# Side-chain replacements in a nanobody against a Rickettsia head-tail connector protein

The target was a phage gp6-like head-tail connector family protein from Rickettsia, or possibly one domain of it.

Target sequence: MFKKNNFQITKIFPQEVWSLEQVKNYMRVEANYDDDLILGLIDAAITAAENFTKLNFISKQIKFVCNIYGKREFLLKYNPVLRILKVTKKFKDQENEITLDDYVIDQNILALTKSLNNEELTVEYISGYDKDNIPHAIKHGIMLHIAEMYDRQAQNCVGLSKEVKNLYLPYRNIRM

Starting nanobody, numbered sequentially along the chain: EVQLVESGGGLVQAGGSLRLSCVASGITIGNGIMAWYRQPPGNERDWVATILGGEPAYADSVKGRFTVSRDNAKNTLYLQMNSLEPEDTATYYCWDGLKKIWGQGTLVTVSS

Predicted starting complex, target first:
């Protein structure tokens, strides 16, 4: 039987991993004429870190909708799960919020305490990190990667360096 | 000329402690990214710890046992290694992330 899942990003939170000024200070760049380039490199380095680890470091609000079909466990794909905002069930157009006593969350698996047959489950949650909780190894790797790309603009270099990859590997999410 | 020179390695019994030093010359280490790596015999070089400003990060295998720090007045990076295990046996290297410069390494041998 096919399971229909629907994940929708409903909000991307405005947050910084590194500010422009922090990056310029690290790289010892005094002038402003590369500011737009550096901002682009910050975004590129964050994206590369997210793609390599399969984690969100810029937090996103997610809406997940699926049919329960008697299941008790549901995989929340966008990781890490920072917090659950709301869990609702829907049966015959009657929608009710499920309380915290009716489910538990273990990493990215939401588990119901009871089976809920023939109902539609909606989970709204935040995937990501609060700004101050982004792992230092990730922040260090992003800074290294920005500096590596800035150096390589004239040399046409490629990829994540071994040093950057080593900082990201412990956080890599290898789940399906 | 820019150099990183590690010292403090040696032979130690399991459960013991060592403090490694990495003295920089020709550069000021400041608040930039610096790191410790290690190369076990016959293996590739592995990341141990990094520090950016005052914020350290550690490989899982050394969390709670190793502490990275620096003393800008002495232009020196440190690695305090406690509760050493035979698996910690390696040549330890200091690395400067901005200049991408390696030290020559210092050998740590942990006997069981």

Every structure and every effect on binding reported here was computed, not measured in an experiment.

## Step 1: T28→Y

Binder T28, in CDR1, only grazed target R28. T28→Y yielded a binder predicted to grip the target far less firmly than the starting design, which remained the running best. The variant could not be placed reliably, and so light an original contact did not explain the size of the loss.

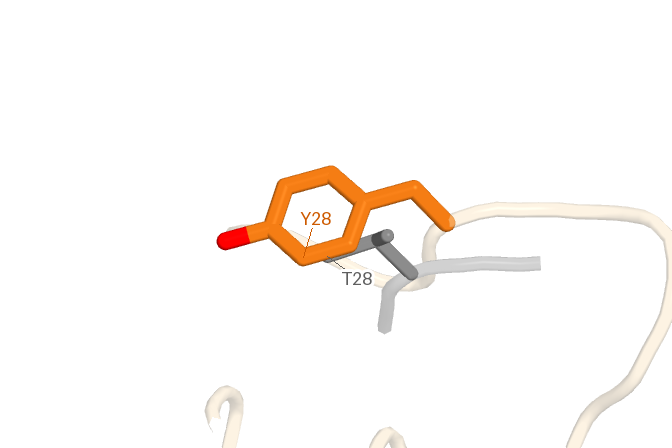
T28→Y, with the old side chain gray and the new one orange; target residues, blue in close-ups, are too distant to appear here. Here and below, any dashes link polar atoms that lie close in one sampled model; the text goes by what most predictions agree on, which may be fewer bonds.

## Step 2: G30→R

Binder G30, in CDR1, had no consistent contact with the target. With G30→R, predicted binding stayed about where it was. The arginine found no lasting partner either, which probably explained the lack of effect, and it was not kept.

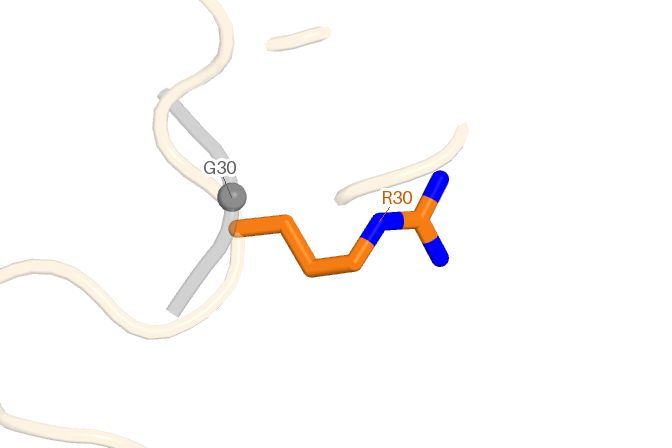
G30→R, with no target residue near enough to draw.

## Step 3: G32→R + L52→R

Binder G32, in CDR1, brushed target Y26, while L52, in CDR2, nestled against target W18, Y26, H140 and M143. When both became arginine, predicted affinity fell sharply, and the pair was dropped. No dependable binding mode emerged. A charge likely suited the leucine's largely aromatic surroundings poorly, though this step could not separate the two replacements.

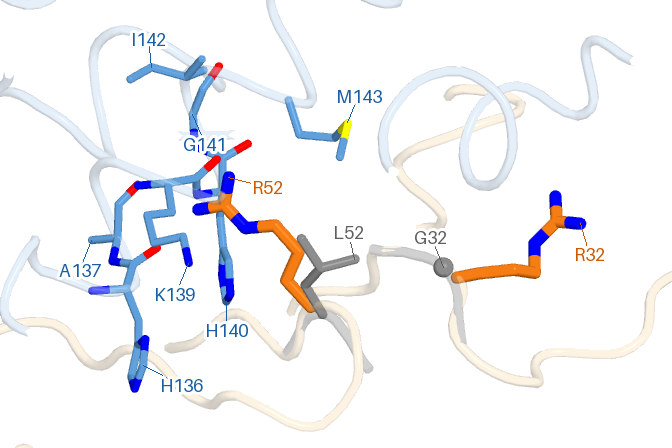
G32→R + L52→R laid onto the earlier pose, near target residues including K139, H140 and M143.

## Step 4: G32→K + P56→S

Binder G32 lightly touched target Y26, and P56, in CDR2, skimmed target H136 and H140. G32→K + P56→S gave a much weaker modelled grip than the running best and was discarded. The variant's placement was uncertain. Lysine may have needed more room than glycine left, or serine may have loosened the loop.

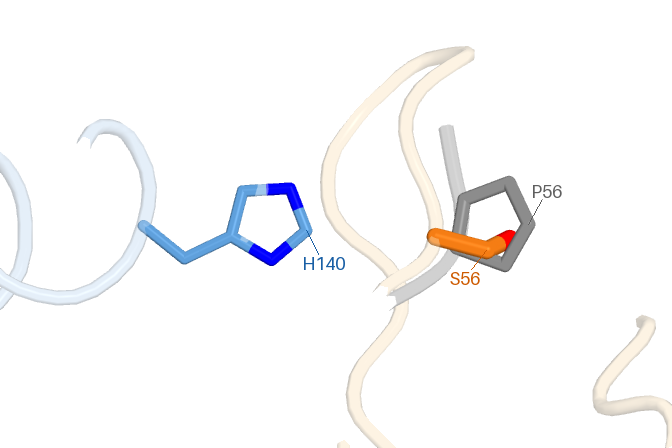
P56→S superimposed on the earlier pose, beside target H140.

## Step 5: T50→I + P56→L

In the binder's CDR2, T50 made marginal contact with target H140 and L167, as P56 did with target H136 and H140. With T50→I + P56→L, predicted binding went down steeply, so neither was retained. There was no trustworthy complex to inspect. Losing either the threonine hydroxyl or the proline's backbone constraint could have mattered.

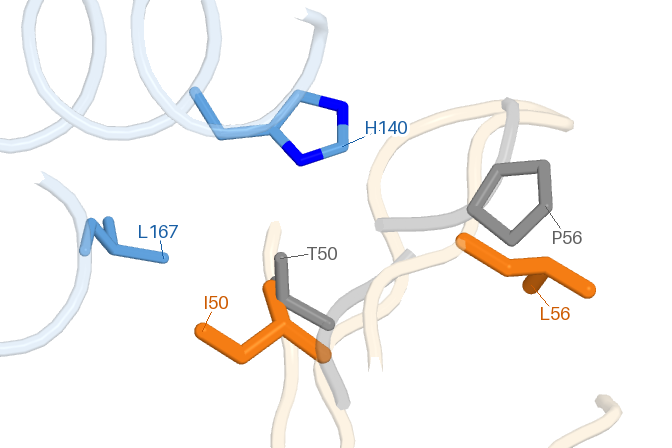
T50→I + P56→L, with target H140 and L167.

## Step 6: P56→T + G97→E

Binder P56 sat at the fringe of target H136 and H140, and G97, in CDR3, grazed target Y26 and L144. When P56→T + G97→E went in, expected affinity fell far below that of the running best, which stood. The variant had no well-defined position on the target. Glutamate may have crowded a nonpolar surface, but the missing proline was another possible cause.

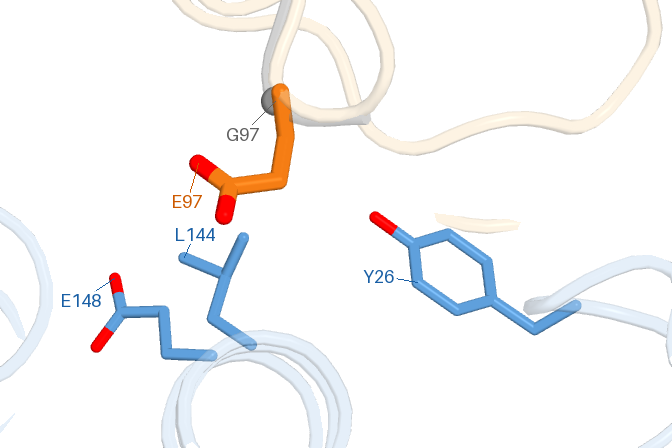
G97→E laid onto the earlier pose, with target Y26, L144 and E148.

## Step 7: P56→Y

Binder P56, in light contact with target H136 and H140, was now replaced alone. P56→Y yielded a binder predicted to hold the target less firmly than the running best, and it was set aside.

Y56 made a backbone hydrogen bond with target H136, and salt bridges appeared from binder E44 to target K162 and from binder E55 to target K139. However, E55 lost its backbone hydrogen bond with target H140. Proline may have maintained a loop shape worth more than the added polar contacts.

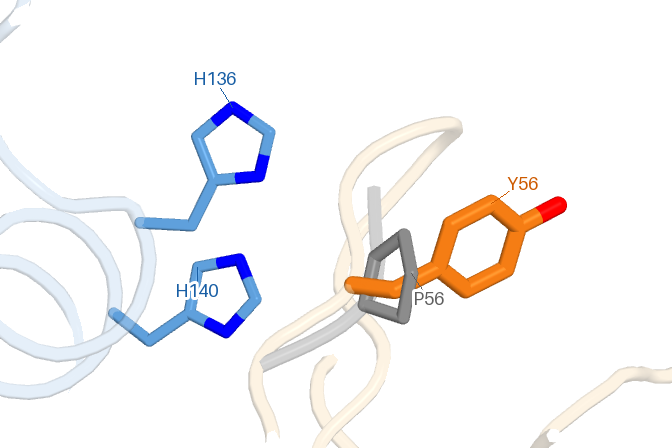
P56→Y beside target H136 and H140.

## Step 8: T28→N

Binder T28, which just reached target R28, became asparagine. Computed binding stayed essentially put, and the running best did not change. N28 kept the same faint contact, suggesting that this position accepted another small polar residue more readily than a bulky tyrosine.

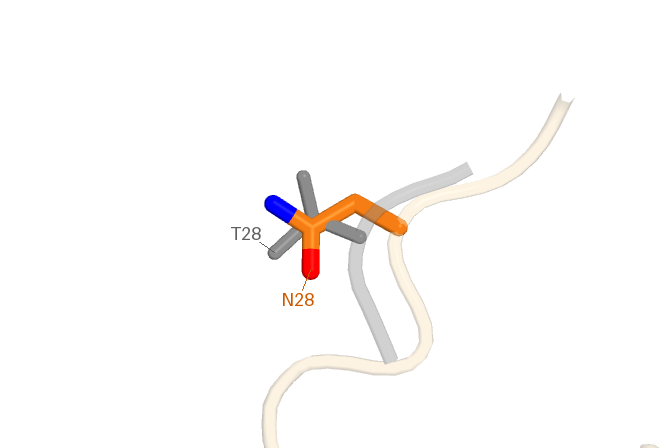
T28→N, with no target residue within drawing distance.

## Step 9: L52→R

Binder L52 lay against target W18, Y26, H140 and M143. When L52→R was introduced alone, predicted affinity fell heavily, and the leucine stayed. No reliable bound arrangement was found. This replacement was thus sufficient for a loss like that in step 3, probably because burying a charge among mostly nonpolar side chains is costly.

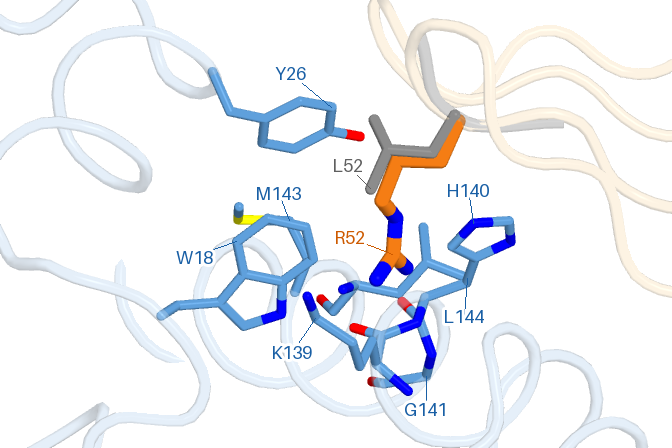
L52→R overlaid on the earlier pose, among target residues including W18, Y26, H140 and M143.

## Step 10: L98→G

Binder L98, in CDR3, brushed target Y26 and R28. L98→G produced a looser predicted grip than the running best and was not carried forward. The modelled complex was too uncertain to read. Glycine may have removed a useful nonpolar contact or made the loop too flexible.

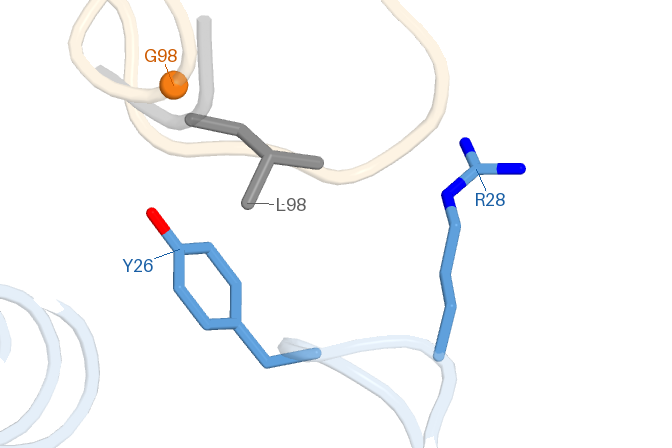
L98→G near target Y26 and R28.

## Step 11: L52→K + P56→D

Binder L52 rested on target W18, Y26, H140 and M143, while P56 skimmed target H136 and H140. With L52→K + P56→D, modelled binding went down a long way, leaving the starting design as the running best. The variant could not be positioned with confidence. The result fitted an intolerance of charge at binder position 52, although losing the proline could also have contributed.

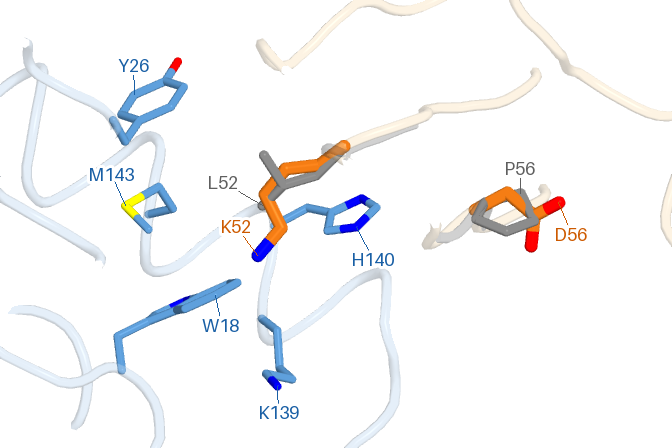
L52→K + P56→D laid onto the earlier pose, with target W18, Y26, K139, H140 and M143.

## Step 12: G30→R + E55→D

Binder G30 had no steady partner. E55, in CDR2, leaned on and hydrogen-bonded to target H136, and made a backbone hydrogen bond with target H140. When G30→R + E55→D went in, predicted affinity rose, and this variant became the running best.

D55 kept the glutamate's contacts and added a hydrogen bond to target H140. Binder R30 formed a backbone hydrogen bond with target R28, and binder E44 gained a salt bridge to target K162. The shorter acid plausibly fitted the histidines better. Since G30→R alone had been neutral, the gain likely came from the aspartate or from the combination.

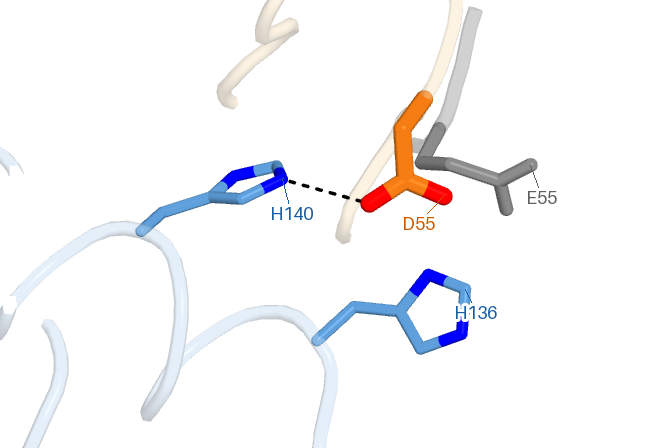
E55→D beside target H136 and H140.

## Step 13: T50→I + G97→R

In the new running best, binder T50 hydrogen-bonded to target H140 and rested against target L167, while G97 grazed target Y26 and L144. T50→I + G97→R yielded a binder expected to grip far less firmly, and it was dropped. No credible pose resulted. Isoleucine had no hydroxyl to offer the histidine, and arginine may not have fitted in the glycine's place, but neither was tested alone.

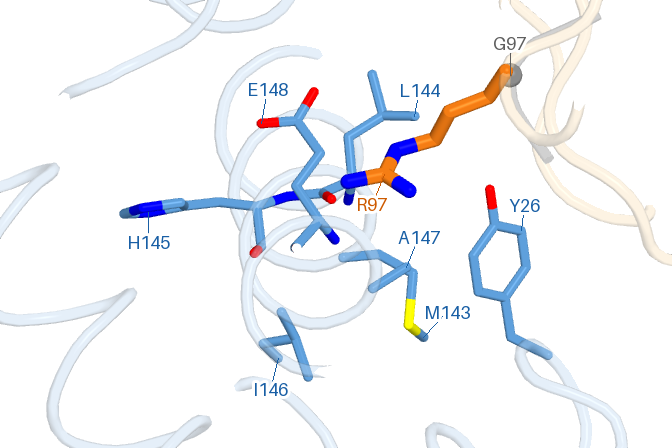
G97→R superimposed on the earlier pose, near target residues including Y26, L144, A147 and E148.

## Step 14: L98→F

Binder L98 now lay against target R28. With L98→F, predicted binding went up, and the replacement joined the running best. The phenylalanine settled against target Y26, M27 and A147. Its broad ring probably covered this nonpolar patch better than leucine could.

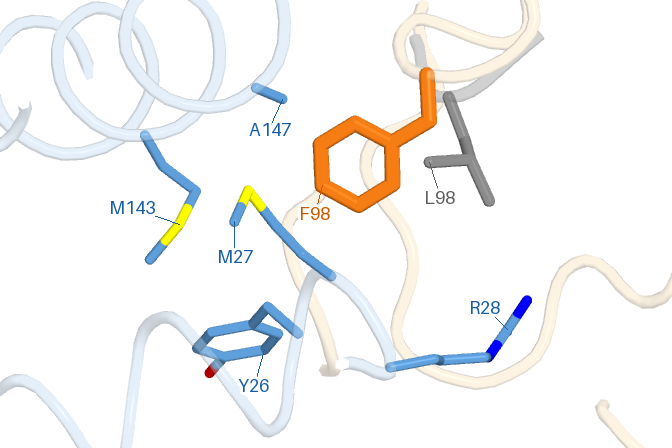
L98→F, with target Y26, M27, R28, M143 and A147.

## Step 15: F98→I

Binder F98 contacted target Y26, M27 and A147. When F98→I was put in, computed affinity fell, so phenylalanine was retained. I98 managed only a glancing contact with target Y26. Binder R30 also lost its backbone hydrogen bond with target R28, and binder I33 its packing against target L144. Hydrophobicity alone seemed insufficient without the ring's reach and shape.

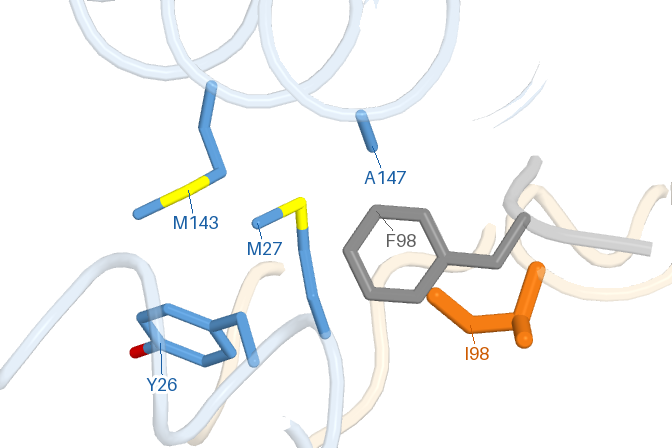
F98→I, with target Y26, M27, M143 and A147.

## Step 16: W95→H + F98→V

In the binder's CDR3, W95 pressed against target L144 and E163, and F98 against target Y26, M27 and A147. W95→H + F98→V gave a weaker predicted grip than the running best and was not kept.

H95 only brushed the tryptophan's former partners, and V98 skimmed target Y26, M27 and R28. Binder Y37 and W102 gained contact with target E163, but binder K100 lost its salt bridge to target E148. Either smaller side chain could have left the interface underfilled.

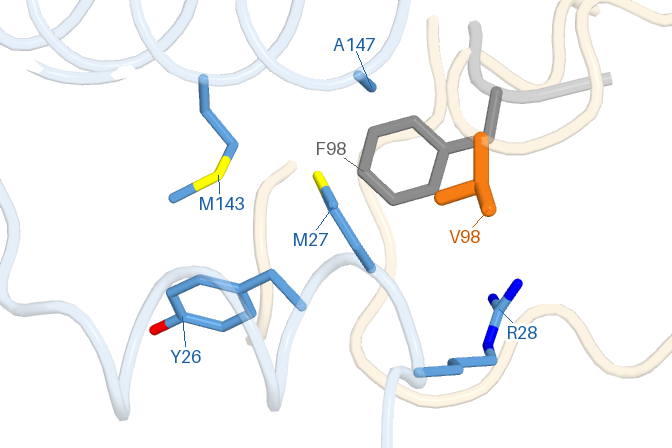
F98→V, with target Y26, M27, R28, M143 and A147.

## Step 17: A57→L + G97→P

Binder A57, in CDR2, sat against target H136 and A137, and G97 just reached target L144. With A57→L + G97→P, predicted binding went down sharply, and the running best stood. The variant's placement was unreliable. Leucine may have overfilled the alanine's space, or proline may have distorted CDR3.

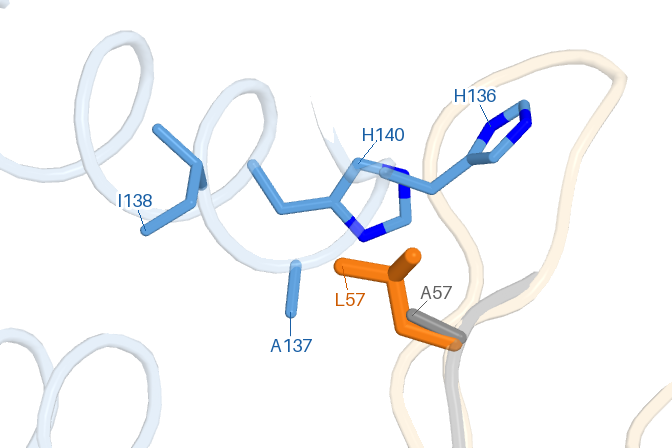
A57→L laid onto the earlier pose, with target H136, A137, I138 and H140.

## Step 18: T28→N + I33→L

In the binder's CDR1, T28 grazed target R28, and I33 rested on target H140 and L144. When T28→N + I33→L went in, predicted affinity rose, and both were kept.

N28 formed a backbone hydrogen bond with target R28, and L33 retained the isoleucine's partners. Binder F98 exchanged contact with target M27 for target M143. T28→N had been neutral in the starting design, so repacking around leucine was a plausible cause, but neither replacement was isolated in this background.

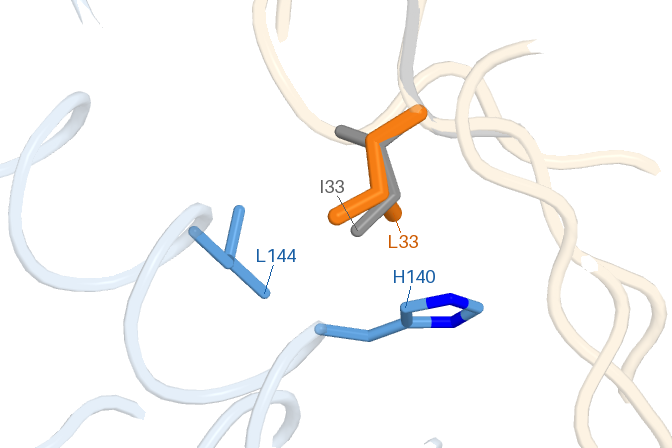
I33→L beside target H140 and L144.

## The final design

The best design overall carried T28→N + G30→R + I33→L + E55→D + L98→F. It was predicted to bind far better than the starting nanobody, and its interface was modelled with confidence.

Final sequence: EVQLVESGGGLVQAGGSLRLSCVASGINIRNGLMAWYRQPPGNERDWVATILGGDPAYADSVKGRFTVSRDNAKNTLYLQMNSLEPEDTATYYCWDGFKKIWGQGTLVTVSS

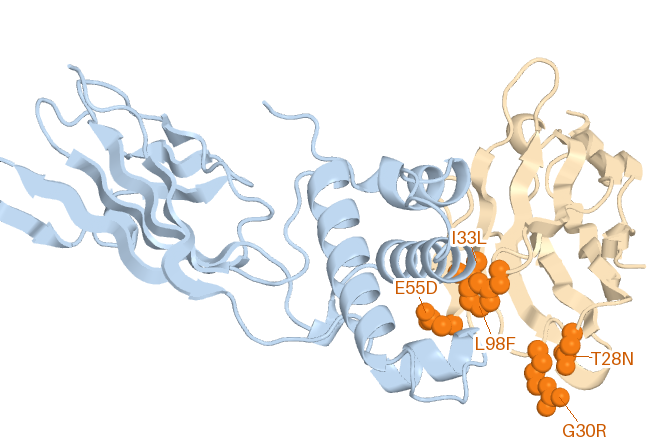
The whole final complex, with the target pale blue, the binder pale orange and the side chains that differ from the start as orange spheres.

## What this target wants from a binder

The predictions favored a nonpolar center: binder L52 against target W18, Y26, H140 and M143, binder L33 against target H140 and L144, and binder W95 against target L144 and E163. At binder position 98 they favored an aromatic ring, which finally lay on target Y26, M143 and A147. Framework W47 and W102 extended the packing to target L167 and E163, respectively.

Around that center, the favored design placed short polar side chains at the target's histidines, with D55 hydrogen-bonding to H136 and H140, and T50 to H140. The binder's small A57 fitted against target H136 and A137. Binder N28 and R30 made backbone hydrogen bonds with target R28, and binder K100 paired with target E148.

On the binder, the predictions argued against a positive charge at 52, tyrosine at 28 or 56, and smaller side chains in place of F98. They also favored keeping P56 and, more tentatively, G32, T50, A57 and G97. Every variant altering one of those last four fared far worse, but each carried another replacement too.